Nanobody substitutions against a STAS domain-containing protein

The target is a STAS domain-containing protein from Gammaproteobacteria.

Target sequence: MSEDSSNVVVLGAQVDISMAGMLYQQLSSALDADGTAILDGTDTERVDTAGVQLLLAFRRQAEMQGRDWEWRNRPQCLAEAESLLGTETA

Starting nanobody, numbered sequentially along the chain: EVQLVESGGGLVQAGGSLRLSCAASGFTGDILIMTWYRQAPGKEREWVAAILDDGQAGYADSVKGRFTISRDNSKNTVYLQMNSLKPEDTAVYYCNVIAYDDRGRLPEYWGQGTQVTVSS

Structure prediction before any mutation:
Amino acid sequence: MSEDSSNVVVLGAQVDISMAGMLYQQLSSALDADGTAILDGTDTERVDTAGVQLLLAFRRQAEMQGRDWEWRNRPQCLAEAESLLGTETA
Amino acid sequence: EVQLVESGGGLVQAGGSLRLSCAASGFTGDILIMTWYRQAPGKEREWVAAILDDGQAGYADSVKGRFTISRDNSKNTVYLQMNSLKPEDTAVYYCNVIAYDDRGRLPEYWGQGTQVTVSS
């Protein structure tokens, strides 16, 4: 039960370059935990260019490790940022 | 072996300038983000500025307009140009790197820090 919480990364209100270190530590920990890594975007209000790149780097890391991951409440602002940048869906 | 070596700190009068450098070596994968943090005595470590591999940069509100971060990818070195320094900029400045390791993870690496002291 409590281990499911350790594989959940709650994205804060802003996903930007200032959060890079803390976000990557949380994402790395979630990929090391048992089970599917979960990104929870319920509270996320803004994702900028750097934020999109950080999330794409996470996807690459998960794929290289053969680890399952999924969104919980994928933020609408992420879809908008990806569209403006022309990047893949994170 | 991964190494981060900060340099360029020192004592400077208020209104002066310093340029910090952080030379990164020993990385087996691409460096994604290079960041400067600072920590004043008795305070929490504070994010100052960061720069991505594509050159996008961000700054803390307290340093915007005075500090400029840049990187030279050919040397794996990040710079922090600090202008119009104030006594409240006094701190140990730390270099931080997020880079791929040889297992495809994105660990975080820290330098040992360089002291910046701004006298009034």
């Amino acid at each position: 039960m409590s281990e499911d919480s350790s594989n959940v990364v709650v994205l804060g209100a802003q996903v930007d370059i200032s959060m890079a270190g803390m976000l990557y530590q949380q994402l790395s920990s979630a990929l090391d935990a048992d089970g599917t890594a979960i990104l929870d975007g319920t509270d996320t209000e803004r994702v900028d260019t750097a934020g999109v790149q950080l999330l794409l780097a996470f996807r690459r890391q998960a794929e290289m490790q053969g680890r399952d991951w999924e969104w919980r409440n994928r933020p609408q602002c992420l879809a908008e940022a990806e569209s403006l940048l022309g990047t893949e869906t994170a | 072996e991964v190494q981060l070596v900060e340099s360029g700190g020192g004592l400077v009068q208020a209104g002066g300038s310093l340029r910090l450098s952080c030379a990164a070596s020993g990385f087996t994968g691409d460096i994604l983000i290079m960041t400067w943090y600072r920590q004043a005595p008795g305070k929490e470590r504070e994010w100052v500025a960061a720069i991505l591999d594509d050159g996008q940069a961000g700054y803390a509100d307290s340093v915007k307009g005075r500090f400029t971060i840049s990187r030279d990818n050919s040397k794996n070195t990040v710079y922090l140009q600090m202008n119009s320094l104030k006594p409240e900029d006094t701190a140990v400045y730390y270099c931080n790197v997020i880079a791929y390791d040889d297992r495809g993870r994105l660990p975080e690496y820290w330098g040992q820090g360089t002291q910046v002291t701004v006298s009034s």

The structures are computer models, and every effect on binding described here is an estimate drawn from them that no experiment has yet tested.

1. The first design carries A50L, in the nanobody's second binding loop. The model does not place the starting nanobody reliably on the target, so no contact can be assigned to Ala50. A50L may render the binder less potent at binding the target than the working design, by prediction. Leu50 has no dependable contacts either. A plausible reason is size: leucine is much bulkier than alanine and may crowd the loop. The working design keeps Ala50.

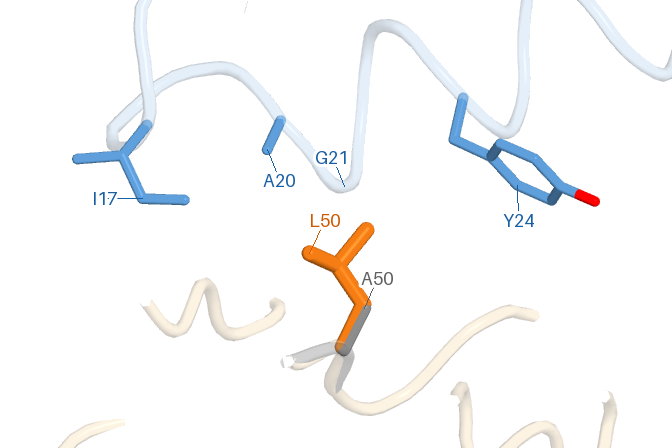
Close-up of A50L, with the old binder laid onto the new pose: old side chain gray, new one orange, and target residues Ile17, Ala20, Gly21 and Tyr24 blue. Throughout, dashed lines are the polar contacts of just the one model drawn; some don't hold up in repeat predictions, and the text doesn't count them.

2. This design pairs I51L in the second loop with Y100V in the third. Neither Ile51 nor Tyr100 has a contact that can be trusted, because the placement of the working design is still uncertain. The predicted outcome of I51L with Y100V for engagement of the target is a loss. The new pose is just as uncertain, so the contacts explain nothing, and the pair does not show which substitution is responsible. Neither is carried forward.

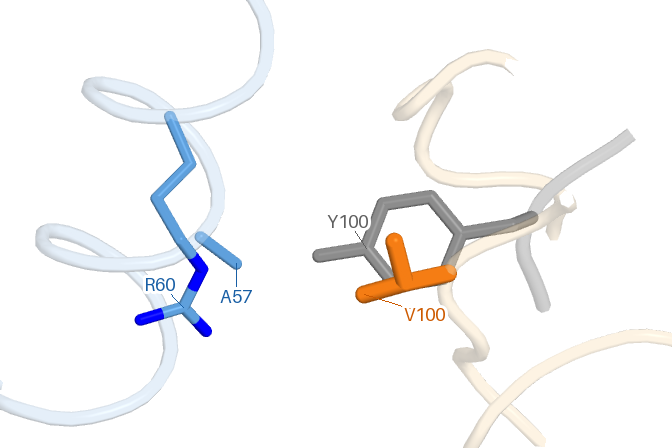
Close-up of Y100V, with target residues Ala57 and Arg60.

3. G58K sits at the end of the second loop. Gly58 has no side chain, and its surroundings in the complex cannot be read with confidence. Introduced into the binder, G58K gives a predicted affinity that is compromised. Lys58 gains no reliable contact. Lysine puts a long, charged side chain where there was none, and the loop may have little room for it. Gly58 stays in the working design.

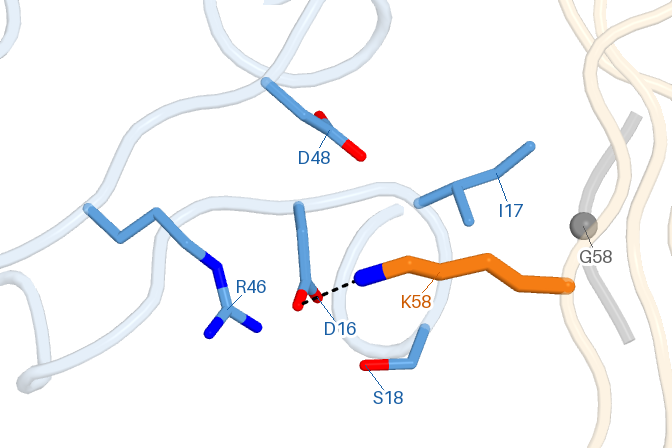
Close-up of G58K, with target residues Asp16, Ile17, Ser18, Arg46 and Asp48.

4. Two loops change together here: L52F in the second and R105A in the third. What Leu52 and Arg105 touch is unknown, as the working design still lacks a dependable pose. There is reason to expect, from the models, that L52F with R105A makes binding to the target weaker. One substitution enlarges a hydrophobic side chain and the other removes a positive charge, but their effects cannot be separated, and the new pose offers no help. Both are dropped.

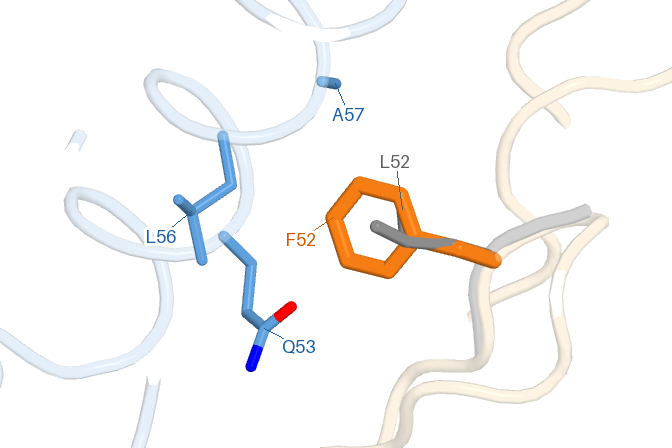
Close-up of L52F, with the old binder laid onto the new pose and target residues Gln53, Leu56 and Ala57.

5. L106K replaces a hydrophobic residue in the third loop with a positively charged one. No contact of Leu106 is certain at this stage. The short version for L106K: likely worse binding, as predicted. Lys106 is not placed reliably either. The chemistry suggests that this position prefers a greasy side chain to a charged one, though the model does not yet show what it would pack against. Leu106 is retained.

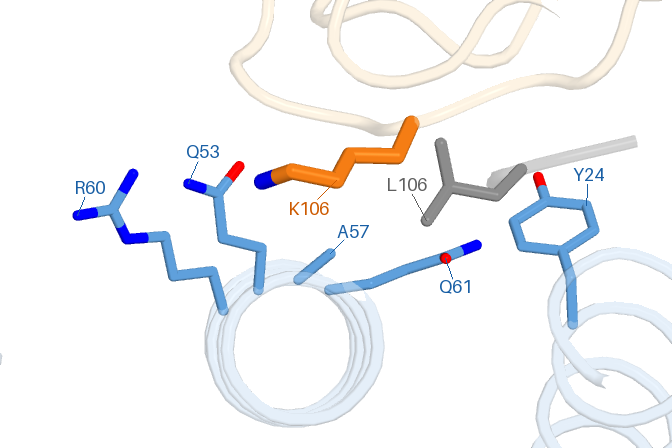
Close-up of L106K, with target residues Tyr24, Gln53, Ala57, Arg60 and Gln61.

6. Y100N returns to the third loop, this time as a lone substitution. The partners of Tyr100 remain undetermined. Bottom line on Y100N: poorer predicted binding. Asparagine is smaller and more polar than tyrosine and has no aromatic ring, but with no trustworthy contacts before or after, the models do not say which difference matters. The working design keeps Tyr100.

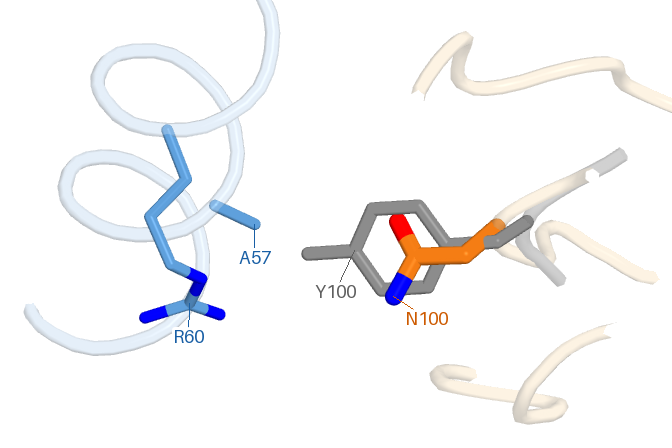
Close-up of Y100N, with target residues Ala57 and Arg60.

7. D53S removes a negative charge from the second loop and leaves a small polar side chain. Nothing on the target can be named as a partner of Asp53. D53S may render the binder about as potent at binding the target as the working design, according to the prediction. Ser53 has no defined partner either, which fits a position whose charge contributes little. With nothing gained, Asp53 stays.

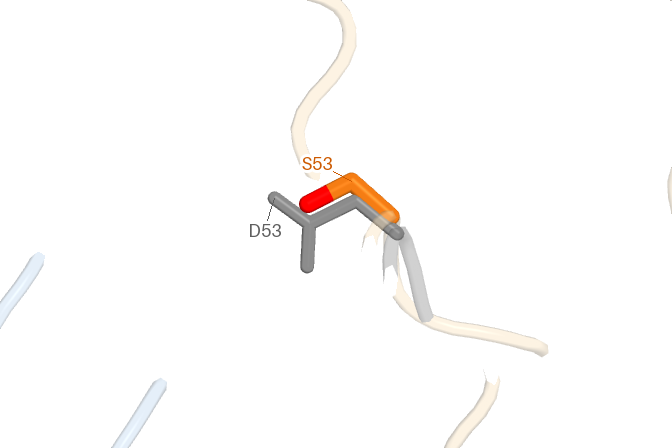
Close-up of D53S, where no target residue is close enough to be drawn.

8. L32R in the first binding loop is combined with G58Y in the second. Contacts for Leu32 and Gly58 are both unresolved. The predicted outcome of L32R with G58Y for engagement of the target is a loss. The new residues are no better placed. Arginine brings charge to a hydrophobic position and tyrosine brings bulk to a glycine, and either could be at fault. Neither is kept.

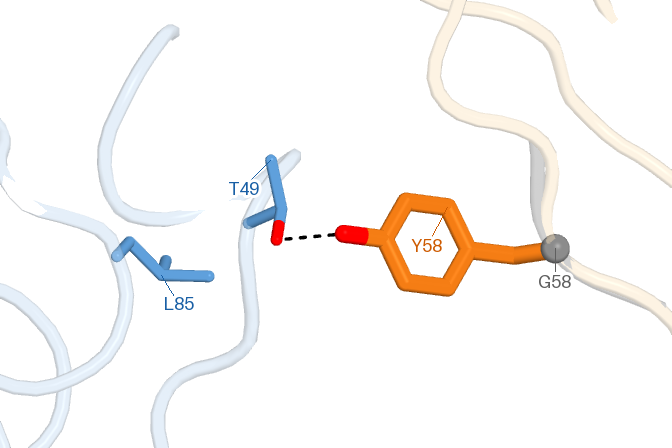
Close-up of G58Y, with the old binder laid onto the new pose and target residues Thr49 and Leu85.

9. E108G strips the side chain from a residue near the end of the third loop. Whether Glu108 meets the target cannot yet be told. Introduced into the binder, E108G gives a predicted affinity that is roughly conserved. Gly108 has no dependable contacts. The inference is modest: in this version of the nanobody, the glutamate side chain does not seem essential. Glu108 remains in the working design.

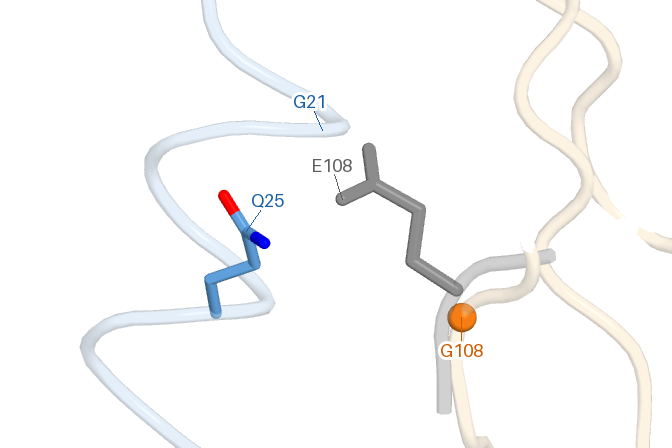
Close-up of E108G, with target residues Gly21 and Gln25.

10. E108R reverses the charge at the same position. The starting point is unchanged, with no certain partner for Glu108. There is reason to expect, on the computed evidence, that E108R makes binding to the target weaker. Arg108 is not reliably placed. Since losing the side chain altogether makes little predicted difference, the trouble may lie in what arginine adds, namely length and a positive charge. Glu108 is kept.

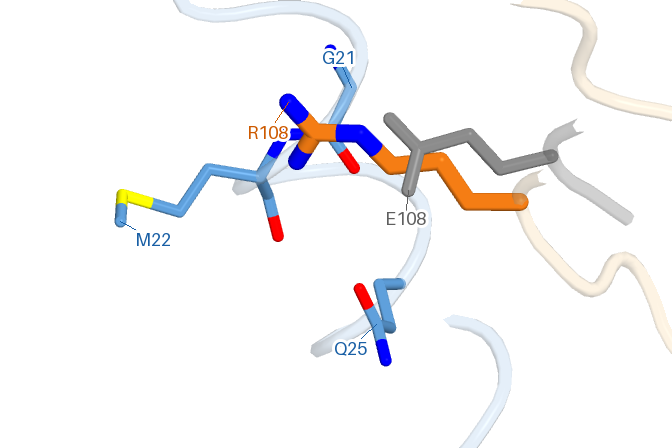
Close-up of E108R, with target residues Gly21, Met22 and Gln25.

11. D54S makes the aspartate-to-serine change one position further along the second loop. Asp54, like its neighbors, has no contact that can be relied on. The short version for D54S: likely little or no change in predicted binding. Ser54 shows no clear partner. As with Asp53, the negative charge appears to matter little in this context. The working design is unaltered.

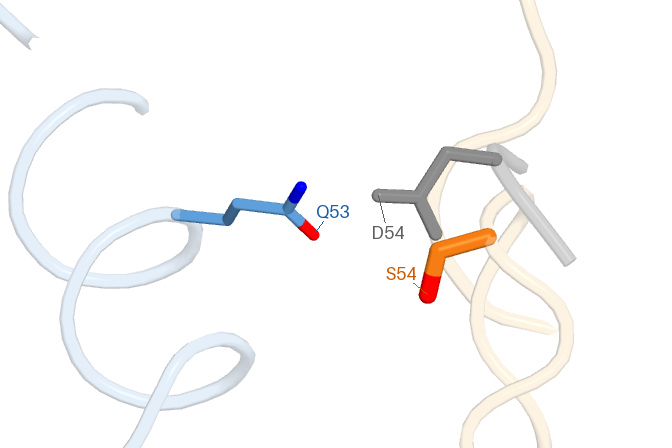
Close-up of D54S, with target residue Gln53.

12. G58D tries a shorter, negatively charged side chain at the end of the second loop. The surroundings of Gly58 are still unclear. Bottom line on G58D: poorer predicted binding. Asp58 finds no dependable contact. Lysine fares worse here too, as does tyrosine in its pairing, so the sign of the charge is unlikely to be the whole story; any added side chain may be unwelcome. Gly58 stays.

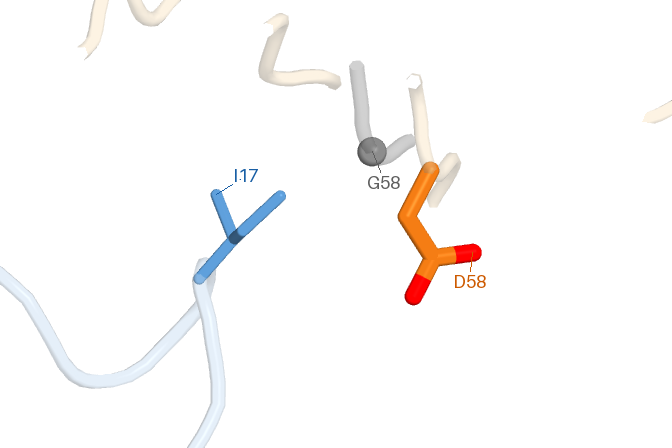
Close-up of G58D, with target residue Ile17.

13. L52D swaps a hydrophobic residue in the middle of the second loop for a negatively charged one. No reliable contact is known for Leu52. L52D may render the binder far more potent at binding the target than the working design, by prediction. Contacts can now be read, yet the one seen at Asp52 is unfavorable on its face: it lies near the target's Asp48, which carries the same charge. The contacts therefore do not explain the gain. L52D joins the working design.

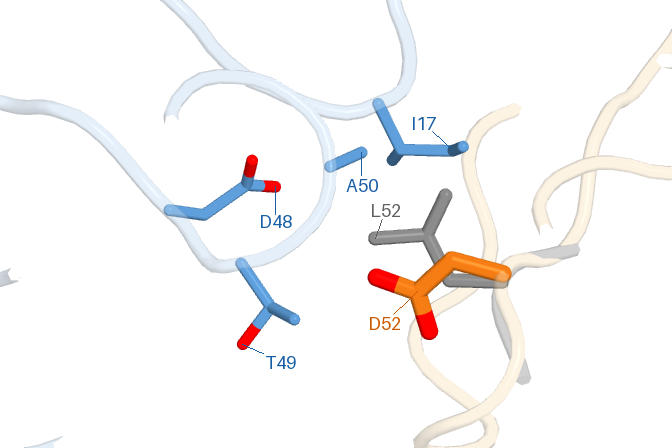
Close-up of L52D, with the old binder laid onto the new pose and target residues Ile17, Asp48, Thr49 and Ala50.

14. G104T adds a small, branched polar side chain in the third loop. Gly104 has no lasting contact with the target. The predicted outcome of G104T for engagement of the target is essentially no change. Thr104 makes no lasting contact either, which is consistent with a residue lying outside the working interface. Gly104 is retained.

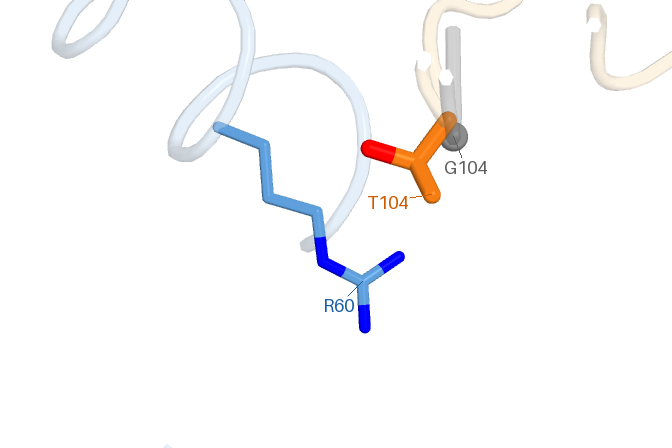
Close-up of G104T, with target residue Arg60.

15. E108I places a hydrophobic, branched side chain in the third loop. In the working design, Glu108 lies against the target's Tyr24, and its backbone hydrogen-bonds to the same tyrosine. Introduced into the binder, E108I gives a predicted affinity that is severely compromised. The model no longer places the nanobody with confidence, so neither Tyr24 contact can be counted on. Isoleucine cannot offer glutamate's charge or polarity, which may matter more now that the residue has a defined place. Glu108 stays.

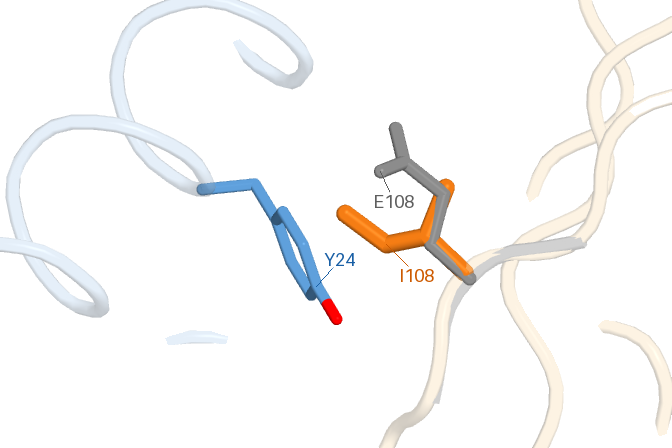
Close-up of E108I, with the variant laid onto the earlier design's pose and target residue Tyr24.

16. D54V in the second loop comes with P107A in the third. Asp54 hydrogen-bonds to the target's Thr49, while Pro107 only grazes Tyr24. There is reason to expect, from the models, that D54V with P107A makes binding to the target stronger. Val54 gives up the hydrogen bond and packs against Thr49 instead; Ala107 still only grazes Tyr24. Elsewhere, the packing of the nanobody's Ile33 on Ile17 and the Glu108 backbone hydrogen bond to Tyr24 disappear. Valine's hydrophobic contact may help, but the pair is not separated. Both substitutions are carried forward.

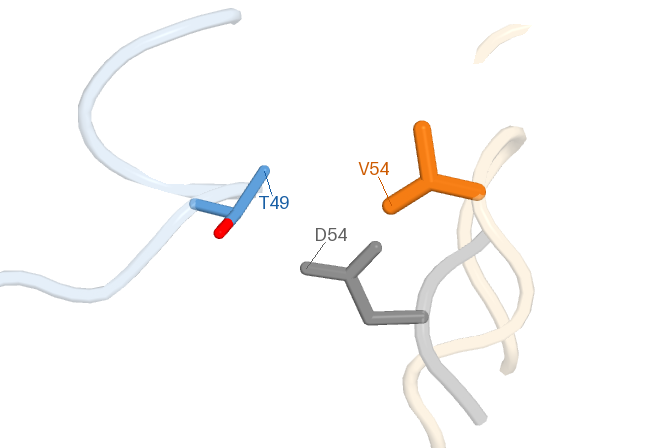
Close-up of D54V, with target residue Thr49.

17. Y100T shortens the third-loop tyrosine to a small polar residue. Tyr100 packs against the target's Ala57. The short version for Y100T: likely better predicted binding. Thr100 makes only slight contact with Ala57, and the nanobody's Leu32 no longer packs on Gln53 and Leu54. On contacts alone this looks like a step back, so the gain is unexplained. Asparagine, also smaller and polar, is predicted to do worse in the earlier background, so neither size nor polarity gives a simple rule. Y100T enters the working design.

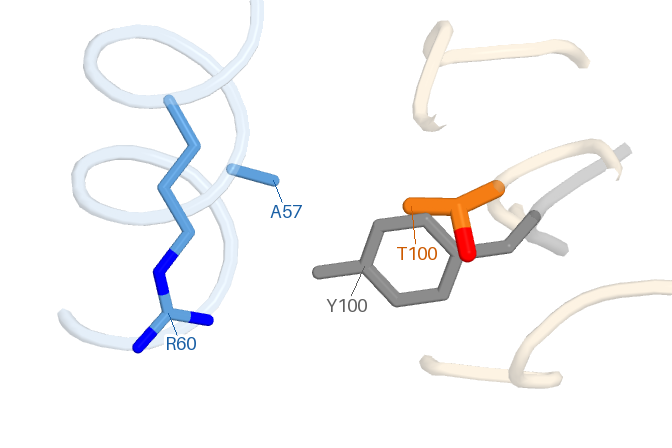
Close-up of Y100T, with target residues Ala57 and Arg60.

18. L32M in the first loop is joined by Q56R in the second. Leu32 has slight contact with the target's Leu54 and Ala57, whereas Gln56 packs against Asp48 and hydrogen-bonds to it. Bottom line on L32M with Q56R: much poorer predicted binding. Met32 packs on Gln53, and Arg56 hydrogen-bonds to Thr49 rather than Asp48; Val54 also loses its packing on Thr49. Opposite charge might have favored arginine beside Asp48, but that contact is not kept. The loss may stem from this rearrangement, though the two substitutions are not isolated. Leu32 and Gln56 remain.

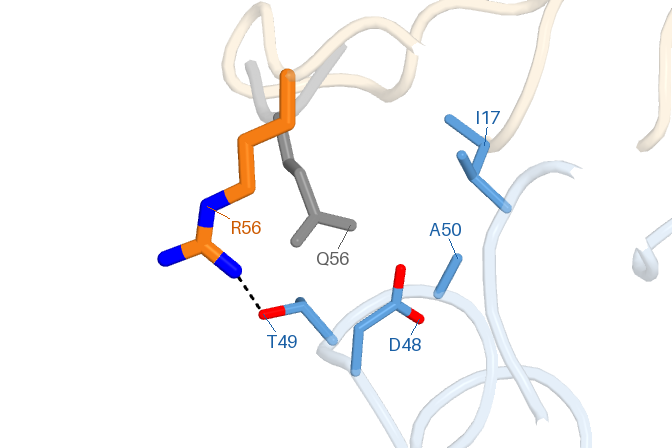
Close-up of Q56R, with target residues Ile17, Asp48, Thr49 and Ala50.

19. A57T slightly enlarges a residue late in the second loop. The nanobody's Ala57 has no lasting contact with the target. A57T may render the binder about equally potent at binding the target, relative to the working design, by prediction. Thr57 comes only lightly against Ile17, a contact probably too slight to matter. Ala57 is kept.

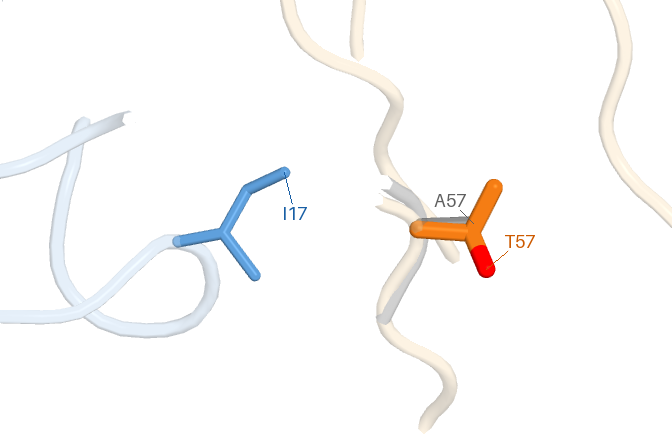
Close-up of A57T, with target residue Ile17.

The best design overall carries L52D, D54V, Y100T and P107A. It is predicted to bind far better than the starting nanobody, and its modelled pose is confident.

Final sequence: EVQLVESGGGLVQAGGSLRLSCAASGFTGDILIMTWYRQAPGKEREWVAAIDDVGQAGYADSVKGRFTISRDNSKNTVYLQMNSLKPEDTAVYYCNVIATDDRGRLAEYWGQGTQVTVSS

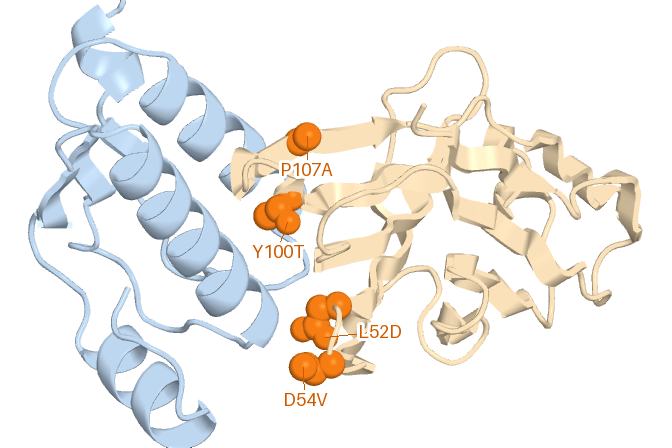
The whole final complex, with the target pale blue, the binder pale orange, and the side chains that differ from the start shown as orange spheres.

What this target wants from a binder, as far as the predictions go, is a mostly hydrophobic surface with a few polar contacts at its edges. In the third loop, Leu106 packs against the target's Tyr24, Ala57 and Phe58, and Ile98 against Ala20 and Tyr24. The predictions favor a hydrophobic residue at 106 and disfavor lysine. Glu108 packs on Tyr24 and hydrogen-bonds to Gln25; arginine and especially isoleucine are best avoided there, while glycine is tolerated at least in the starting background.

In the second loop, a small residue suits position 50, which packs on Ile17. Aspartate at 52 brings the largest predicted gain, for reasons the contacts leave open. Valine at 54 packs on Thr49, but its benefit is known only together with P107A. Gln56 pairs with Asp48 and is worth keeping, although arginine was tried there only alongside L32M. Position 58 is best left as glycine. Threonine is favored at 100 in the later background, without a clear cause. In the first loop, Ile33 packs on Ala50 and Leu54, and Leu32 is safest unchanged, since both of its replacements came in weaker pairs.